Scientist: Which surface of the target does the binder cover?

Colleague: The target is 7,8-dihydroneopterin aldolase from Betaproteobacteria. The binder, a 93-residue minibinder, lies across a partly hydrophobic helical patch bordered by charged loops. All structures and binding effects here, however plausible, are computed rather than measured.

Scientist: The target sequence is: MRTAVRLKGLQLYAYHGLIAEERSLGQRFIFDVSCQLSEVCSHDDDQLQHSVGYDTLAEGISNISASEKFNTLEALAEAIARLLLFRHAAIESIDVSVTKHSPPMPFISEAASVEVSLGRAEMSRAS

The starting binder is: DDYEERREEFEERYSEIAEELEEAAEEAEEFGNEELIEIATKLYLQLLILYREVKRYVEEQKGKGIDEEKVNKFLEKIKELMEKAEELLEEAQ

Predicted complex (target, then binder):
Amino acid sequence: MRTAVRLKGLQLYAYHGLIAEERSLGQRFIFDVSCQLSEVCSHDDDQLQHSVGYDTLAEGISNISASEKFNTLEALAEAIARLLLFRHAAIESIDVSVTKHSPPMPFISEAASVEVSLGRAEMSRAS
Amino acid sequence: DDYEERREEFEERYSEIAEELEEAAEEAEEFGNEELIEIATKLYLQLLILYREVKRYVEEQKGKGIDEEKVNKFLEKIKELMEKAEELLEEAQ
Repeated sequence: MRTAVRLKGLQLYAYHGLIAEERSLGQRFIFDVSCQLSEVCSHDDDQLQHSVGYDTLAEGISNISASEKFNTLEALAEAIARLLLFRHAAIESIDVSVTKHSPPMPFISEAASVEVSLGRAEMSRAS
Repeated sequence: DDYEERREEFEERYSEIAEELEEAAEEAEEFGNEELIEIATKLYLQLLILYREVKRYVEEQKGKGIDEEKVNKFLEKIKELMEKAEELLEEAQ
């Protein structure tokens, strides 16, 4: 049995970006995380110890976002993915999406987003 | 001159993290499992940030005669410390 745990639409105010206004004024970022868990035969034991709590995912994302001002969404998403894989042995692979609404560019768009996918085997190839 | 100052800053941050990791490993029995997980996670995050900052700085200095072999050795030392943080996390489980 394959099981996924998802946290969708976590919003944090933060100061990531390359543009001076982004780094001084900040903006809202939206985080989506999808964790593929290690295979299990059943969830009959009704226990969280072989899974991941939604609050610990949100806490991890919040801590990373507050730890520094990232220049790129790619770097932020990668850091989140690596830390959550490090912290939670139950996660086999993870998808992390970071979204900016109203990106500061000379175009009109609803949002700009980056997605990073990382598996546990890929963790040994940190670059 | 700016290069040497930044290098010293990176090395100082590495040394602080390494010392804190060694202390946590020596006192691991005194921590509860949750405390040890929190310490290992905090230190791992600091190492991820340091690793990225070093790589970014090296890219900015590319073509200015930096010693690539010395930088690569330092990046490898950071990776080794990340492995020690993983070992500390495993002790908590």

Each trial is compared with the current lead, initially this design. Binder Leu45, in helix 2, packs against target Ile64 and Leu83. Does L45Y hurt or help?

Colleague: It hurts predicted binding. No reliable pose emerges; tyrosine may be too bulky or polar for this aliphatic patch.

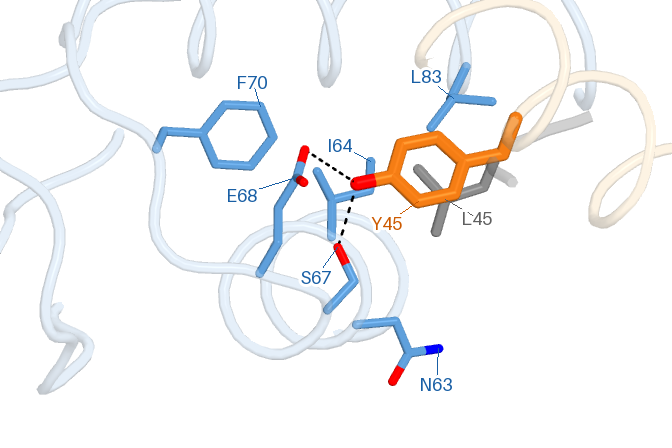
L45Y near target Ile64 and Leu83, with the old side chain gray, the new one orange and target residues blue. Only one of the repeated predictions is pictured each time, with dashes for its possible hydrogen bonds; only those that persist from model to model count as bonds in the text.

Scientist: Binder Ile49 rests against target Glu68, and Leu89, in helix 3, against target Phe86. Is binding worse or better with I49D/L89M?

Colleague: Far worse, the prediction says, and the binder's placement is uncertain. Aspartate could repel Glu68, but the mutations' effects cannot be separated.

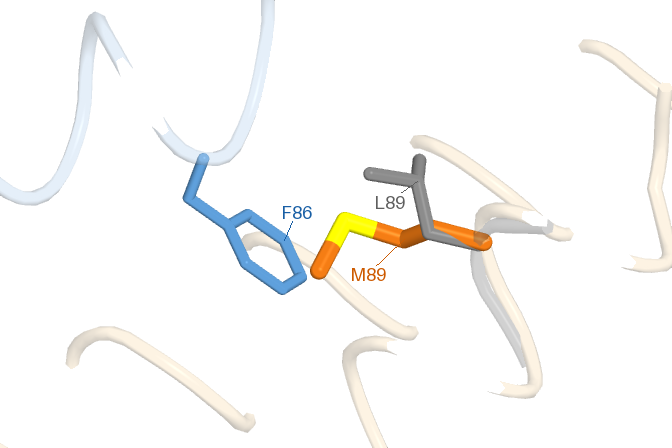
L89M beside target Phe86, with the variant laid onto the earlier design's pose.

Scientist: Binder Lys79, in helix 3, grazes target Ala126. Does K79S/L89Y, which also replaces the leucine on target Phe86, make the association less stable?

Colleague: Yes, it is predicted to be less stable. Without a dependable pose, neither mutation can be singled out.

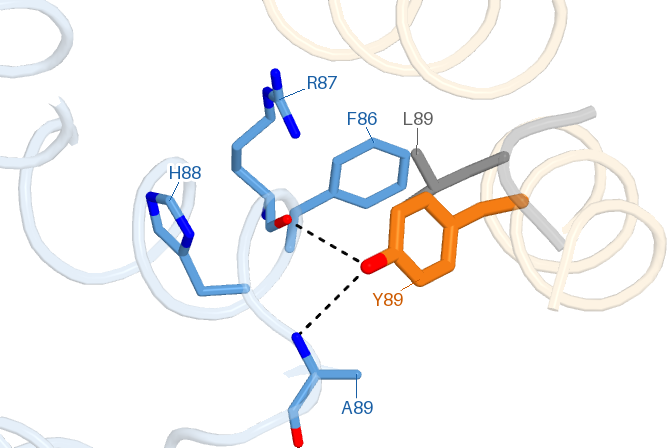
L89Y near target Phe86 and Arg87.

Scientist: Binder Thr41, in helix 2, packs against target Leu83 and Arg87. Does T41G raise, lower or preserve binding?

Colleague: It lowers predicted binding, and the pose is unresolved. Glycine probably gives up useful packing and may loosen the helix.

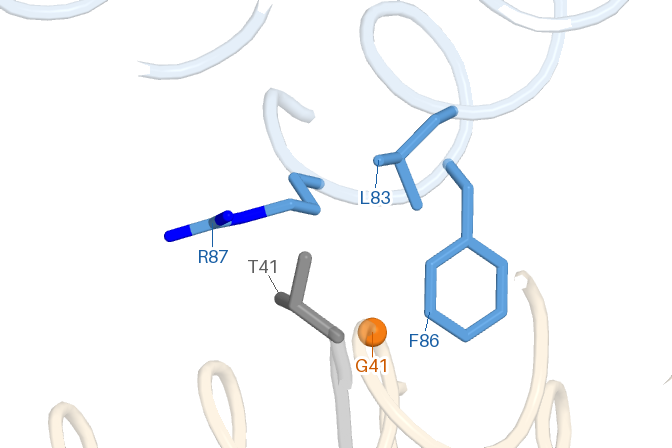
T41G near target Leu83, Phe86 and Arg87.

Scientist: How does T41F, with a ring at that same contact, bind compared with the current lead?

Colleague: Much more weakly, as modelled, with no trustworthy pose. The space beside target Leu83 and Arg87 seems too tight for a ring.

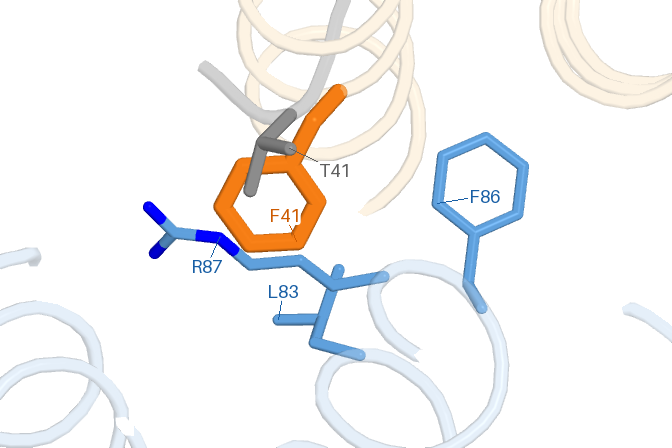
T41F near target Leu83, Phe86 and Arg87.

Scientist: Binder Tyr51, in helix 2, touches the target's terminal Ser127. True or false: Y51D binds less tightly?

Colleague: False; it is predicted to bind more tightly and becomes the current lead. Asp51 makes no consistent target contact, so the contacts don't explain the gain.

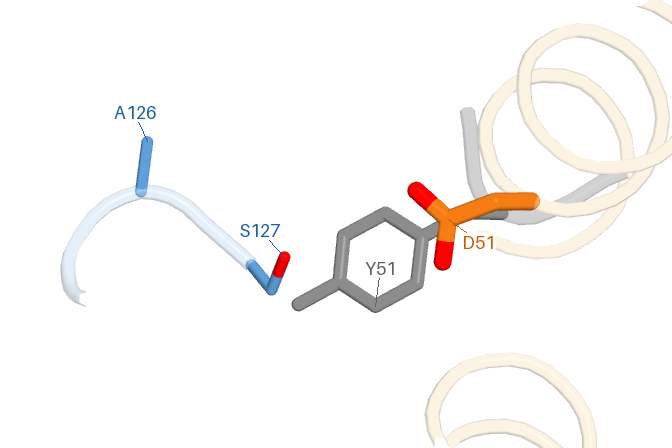
Y51D near target Ala126 and Ser127.

Scientist: Binder Glu53, also in helix 2, sits close to target Glu68. Does E53R hurt or help?

Colleague: It helps predicted binding and is carried forward. Arg53 packs against Glu68 and forms a salt bridge with it, probably turning repulsion into attraction. Binder Tyr44 also gains contact with target Leu83.

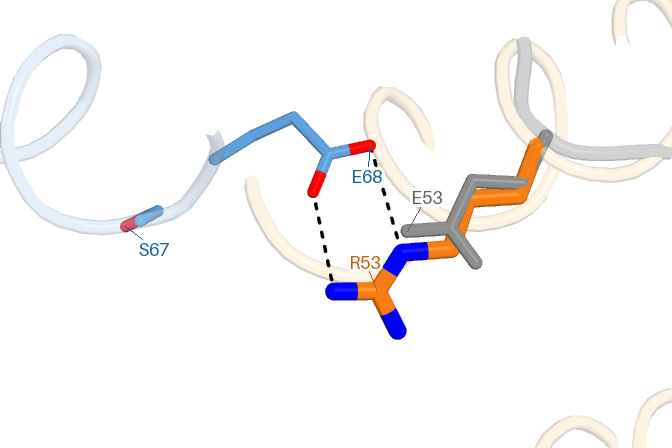
E53R beside target Ser67 and Glu68.

Scientist: Back at binder Thr41, against target Leu83 and Arg87, is binding worse or better with T41W?

Colleague: Far worse in the prediction, with no convincing pose. Like phenylalanine, tryptophan probably overfills the site.

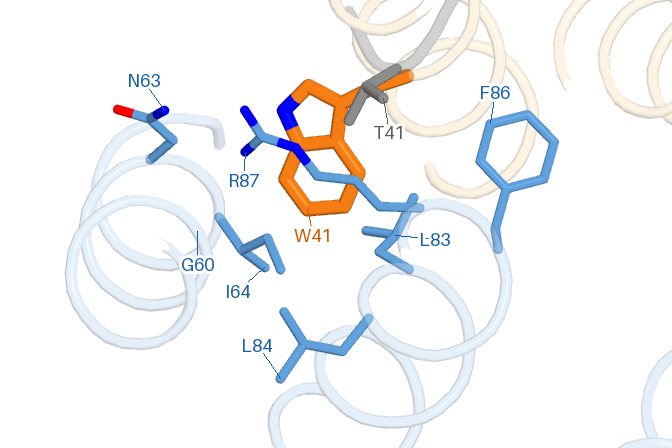
T41W among target Ile64, Leu83, Phe86 and Arg87.

Scientist: Binder Tyr44, in helix 2, lies against target Leu83 and Phe86. Does Y44N make the association less stable?

Colleague: Yes, the modelled association is much less stable. Asn44 keeps Phe86 but loses Leu83, suggesting that a short polar side chain covers this hydrophobic patch poorly.

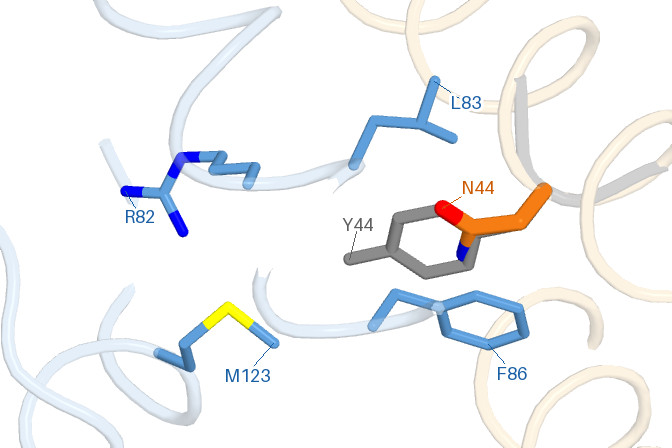
Y44N near target Leu83 and Phe86.

Scientist: Binder Gln93, at the chain's end, brushes target Arg87 and Ala89. Does Y44W/Q93I, which also enlarges the ring on Leu83 and Phe86, raise, lower or preserve binding?

Colleague: It lowers predicted binding. Trp44 adds target Arg82 and Met123, while Ile93 only brushes Ala89. However, binder Ala40 loses target Phe86, and binder Leu48 trades target Arg82 and Leu83 for Ala79. The larger ring may displace its neighbors, though Q93I could contribute.

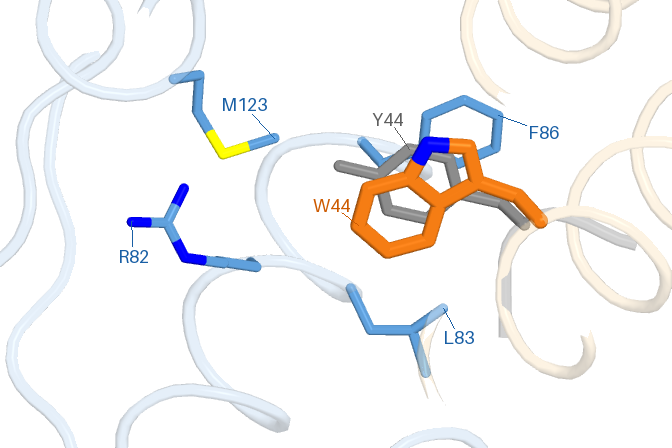
Y44W among target Arg82, Leu83, Phe86 and Met123.

Scientist: In helix 3, binder Glu76 has no regular target contact, and Leu89 packs against target Phe86. How does E76Q/L89R compare?

Colleague: It is expected to bind more tightly, and both mutations join the current lead. Gln76 stays off the target. Arg89 keeps the packing and hydrogen-bonds to the backbone of target Phe86 and Arg87. Arginine suits exposed carbonyls near a helix end, making it the likelier contributor, though it isn't tested alone.

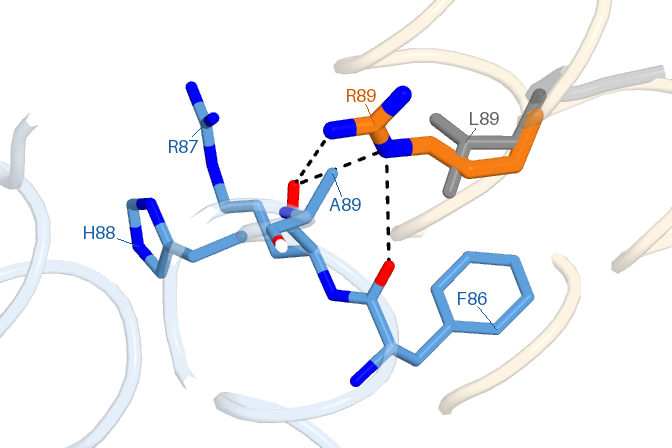
L89R beside target Phe86, Arg87 and His88.

Scientist: Binder Glu86, in helix 3, also touches target Phe86. True or false: E86M binds less tightly?

Colleague: False; predicted binding is roughly equal, so the current lead stands. Met86 adds target Met123, but binder Arg56 loses a hydrogen bond to target Asn71, perhaps offsetting that.

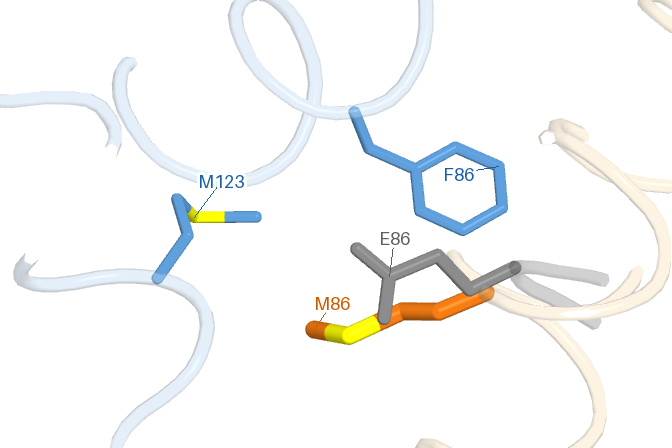
E86M near target Phe86 and Met123.

Scientist: Does T41D/E86L hurt or help, replacing both the threonine on target Leu83 and Arg87 and the glutamate on target Phe86?

Colleague: It hurts predicted binding greatly. Leu86 keeps Phe86, but Asp41 retains only Arg87. Binder Arg89 gains packing on Arg87, while binder Ile37, Ala40 and Leu45 lose target Arg87, Phe86 and Asn63, respectively. Burying a charge beside Leu83 is a plausible cause, although E86L may share responsibility.

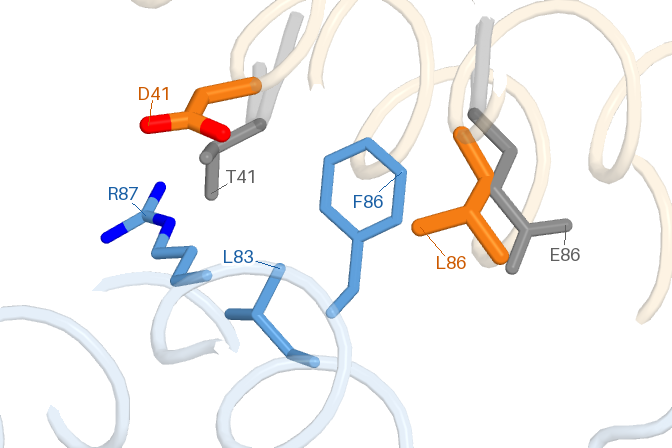
T41D/E86L near target Leu83, Phe86 and Arg87.

Scientist: Binder Lys79 now lacks a stable contact, while Arg89 bonds to the target's backbone. Is binding worse or better with K79E/R89E?

Colleague: Worse, as computed. Glu79 only skims the target's tail, Arg125 to Ser127. Glu89 still touches target Phe86 but cannot donate those hydrogen bonds, which may explain part of the loss.

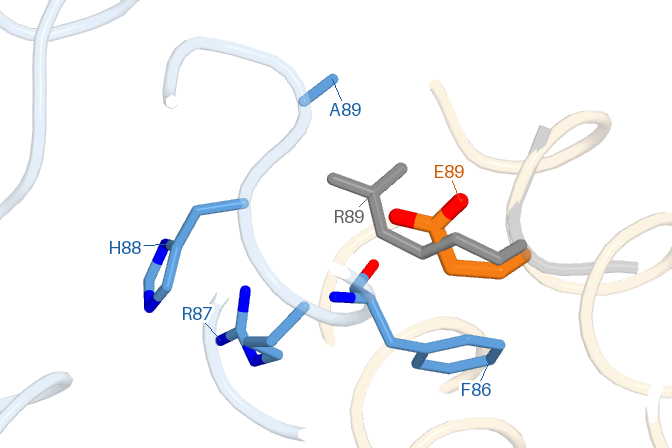
R89E beside target Phe86, Arg87 and His88.

Scientist: Binder Gln76 and Ile78, in helix 3, make no lasting target contacts. Does Q76E/I78T make the association less stable?

Colleague: No, predicted stability is about the same, and neither is kept. Both new residues stay off the interface, which fits Arg89 mattering more than Gln76.

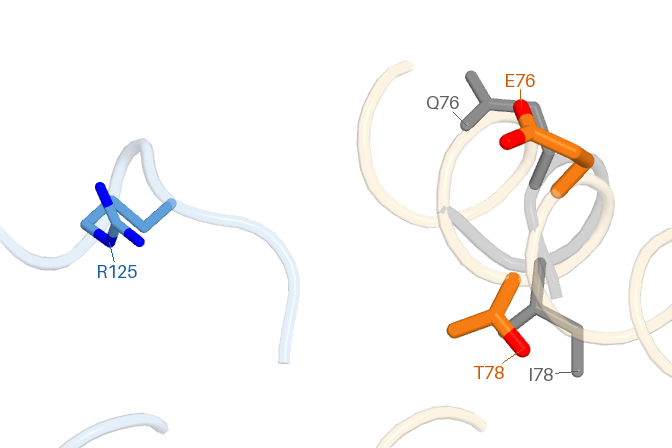
Q76E/I78T with target Arg125.

Scientist: Binder Arg52, in helix 2, packs against target Glu68 and Phe70 and salt-bridges Glu68; Lys79 remains unengaged. Does R52V/K79Y raise, lower or preserve binding?

Colleague: It raises predicted binding and becomes the current lead. Val52 keeps only Phe70, while Tyr79 packs against target Arg125 and Ala126 and hydrogen-bonds to Arg125. Binder Ile49 gains Phe70, binder Tyr44 gains target Arg82, and binder Arg56 swaps its hydrogen bond from target Asn71 to the backbone of target Lys69. Closer packing and a grip on the tail could both contribute.

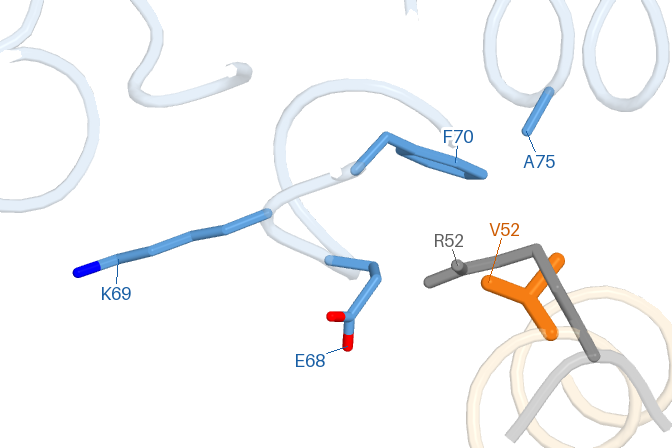
R52V near target Glu68 and Phe70.

Scientist: In helix 2, binder Glu34 salt-bridges target Arg87. Binder Arg56 salt-bridges target Glu68, bonds to Lys69 and touches Asn71, but sits near the target's positive Arg23. How does E34M/R56M compare?

Colleague: It is modelled to bind about as well, so the current lead stays. Met34 just grazes Arg87, and Met56 packs against Glu68 and Asn71. Exposed salt bridges may be worth little here, or relief from Arg23 repulsion may compensate.

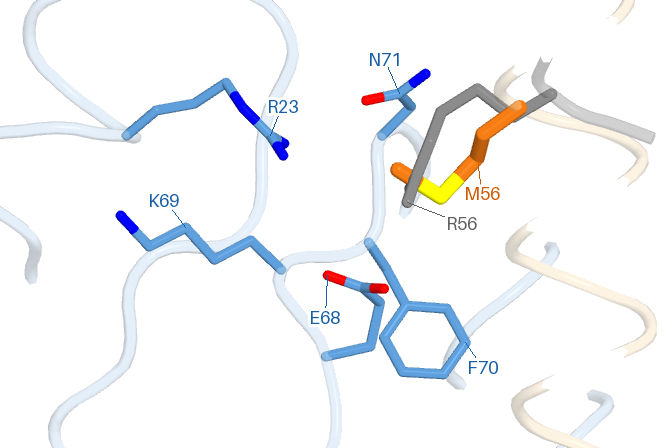
R56M among target Arg23, Glu68, Lys69 and Asn71.

Scientist: Binder Tyr44 covers target Arg82, Leu83 and Phe86, and Tyr79 holds target Arg125 and Ala126. True or false: Y44H/Y79R binds less tightly?

Colleague: True, according to the prediction. His44 loses Arg82, and Arg79 hardly reaches Ala126. Binder Asp51 loses a salt bridge it has by now formed with Arg125, binder Lys55 is no longer near that like charge, and binder Glu86 leaves Phe86. A smaller ring and repulsion between arginines are both possible causes.

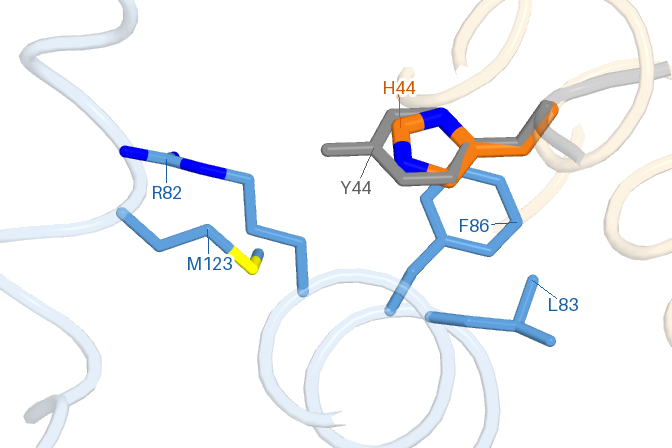
Y44H near target Arg82, Leu83 and Phe86.

Scientist: Which design is best overall?

Colleague: The one carrying Y51D/R52V/E53R/E76Q/K79Y/L89R. Its modelled interface is confident, and its predicted binding is far better than at the start.

Its sequence is: DDYEERREEFEERYSEIAEELEEAAEEAEEFGNEELIEIATKLYLQLLILDVRVKRYVEEQKGKGIDEEKVNKFLQKIYELMEKAEELREEAQ

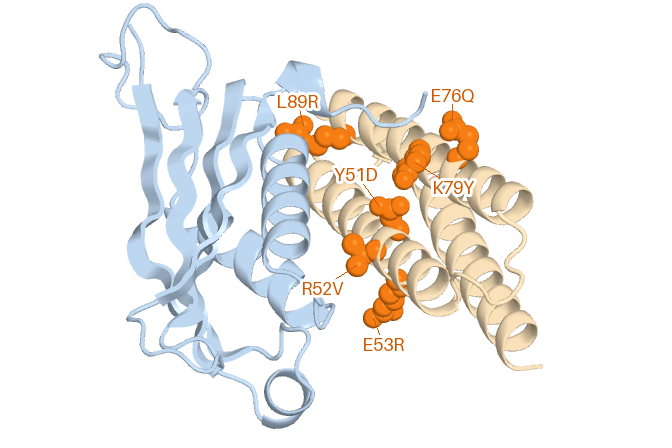
The final complex, with the target pale blue, the binder pale orange and side chains that differ from the start as orange spheres.

Scientist: What does this target want from a binder?

Colleague: The predictions favor close packing over target Ile64, Leu83 and Phe86. On the binder, that means a small, uncharged threonine at 41, tyrosine at 44 and leucine at 45, supported by Ile37, Ala40, Leu48 and Ile49.

Around that core, they favor binder Arg53 facing target Glu68 and Asp51 within reach of target Arg125. With less certainty, since each arrives in a pair, they favor binder Arg89 against the backbone of target Phe86 and Arg87, Val52 on target Phe70, and Tyr79 on the target's tail. Binder positions 34, 56, 76, 78 and 86 appear more tolerant.

They argue against glycine or large rings at binder 41, tyrosine at 45, shrinking or enlarging Tyr44, and acids facing target Glu68 or Leu83. Extra contacts alone do not ensure better predicted binding, especially when neighboring packing is lost.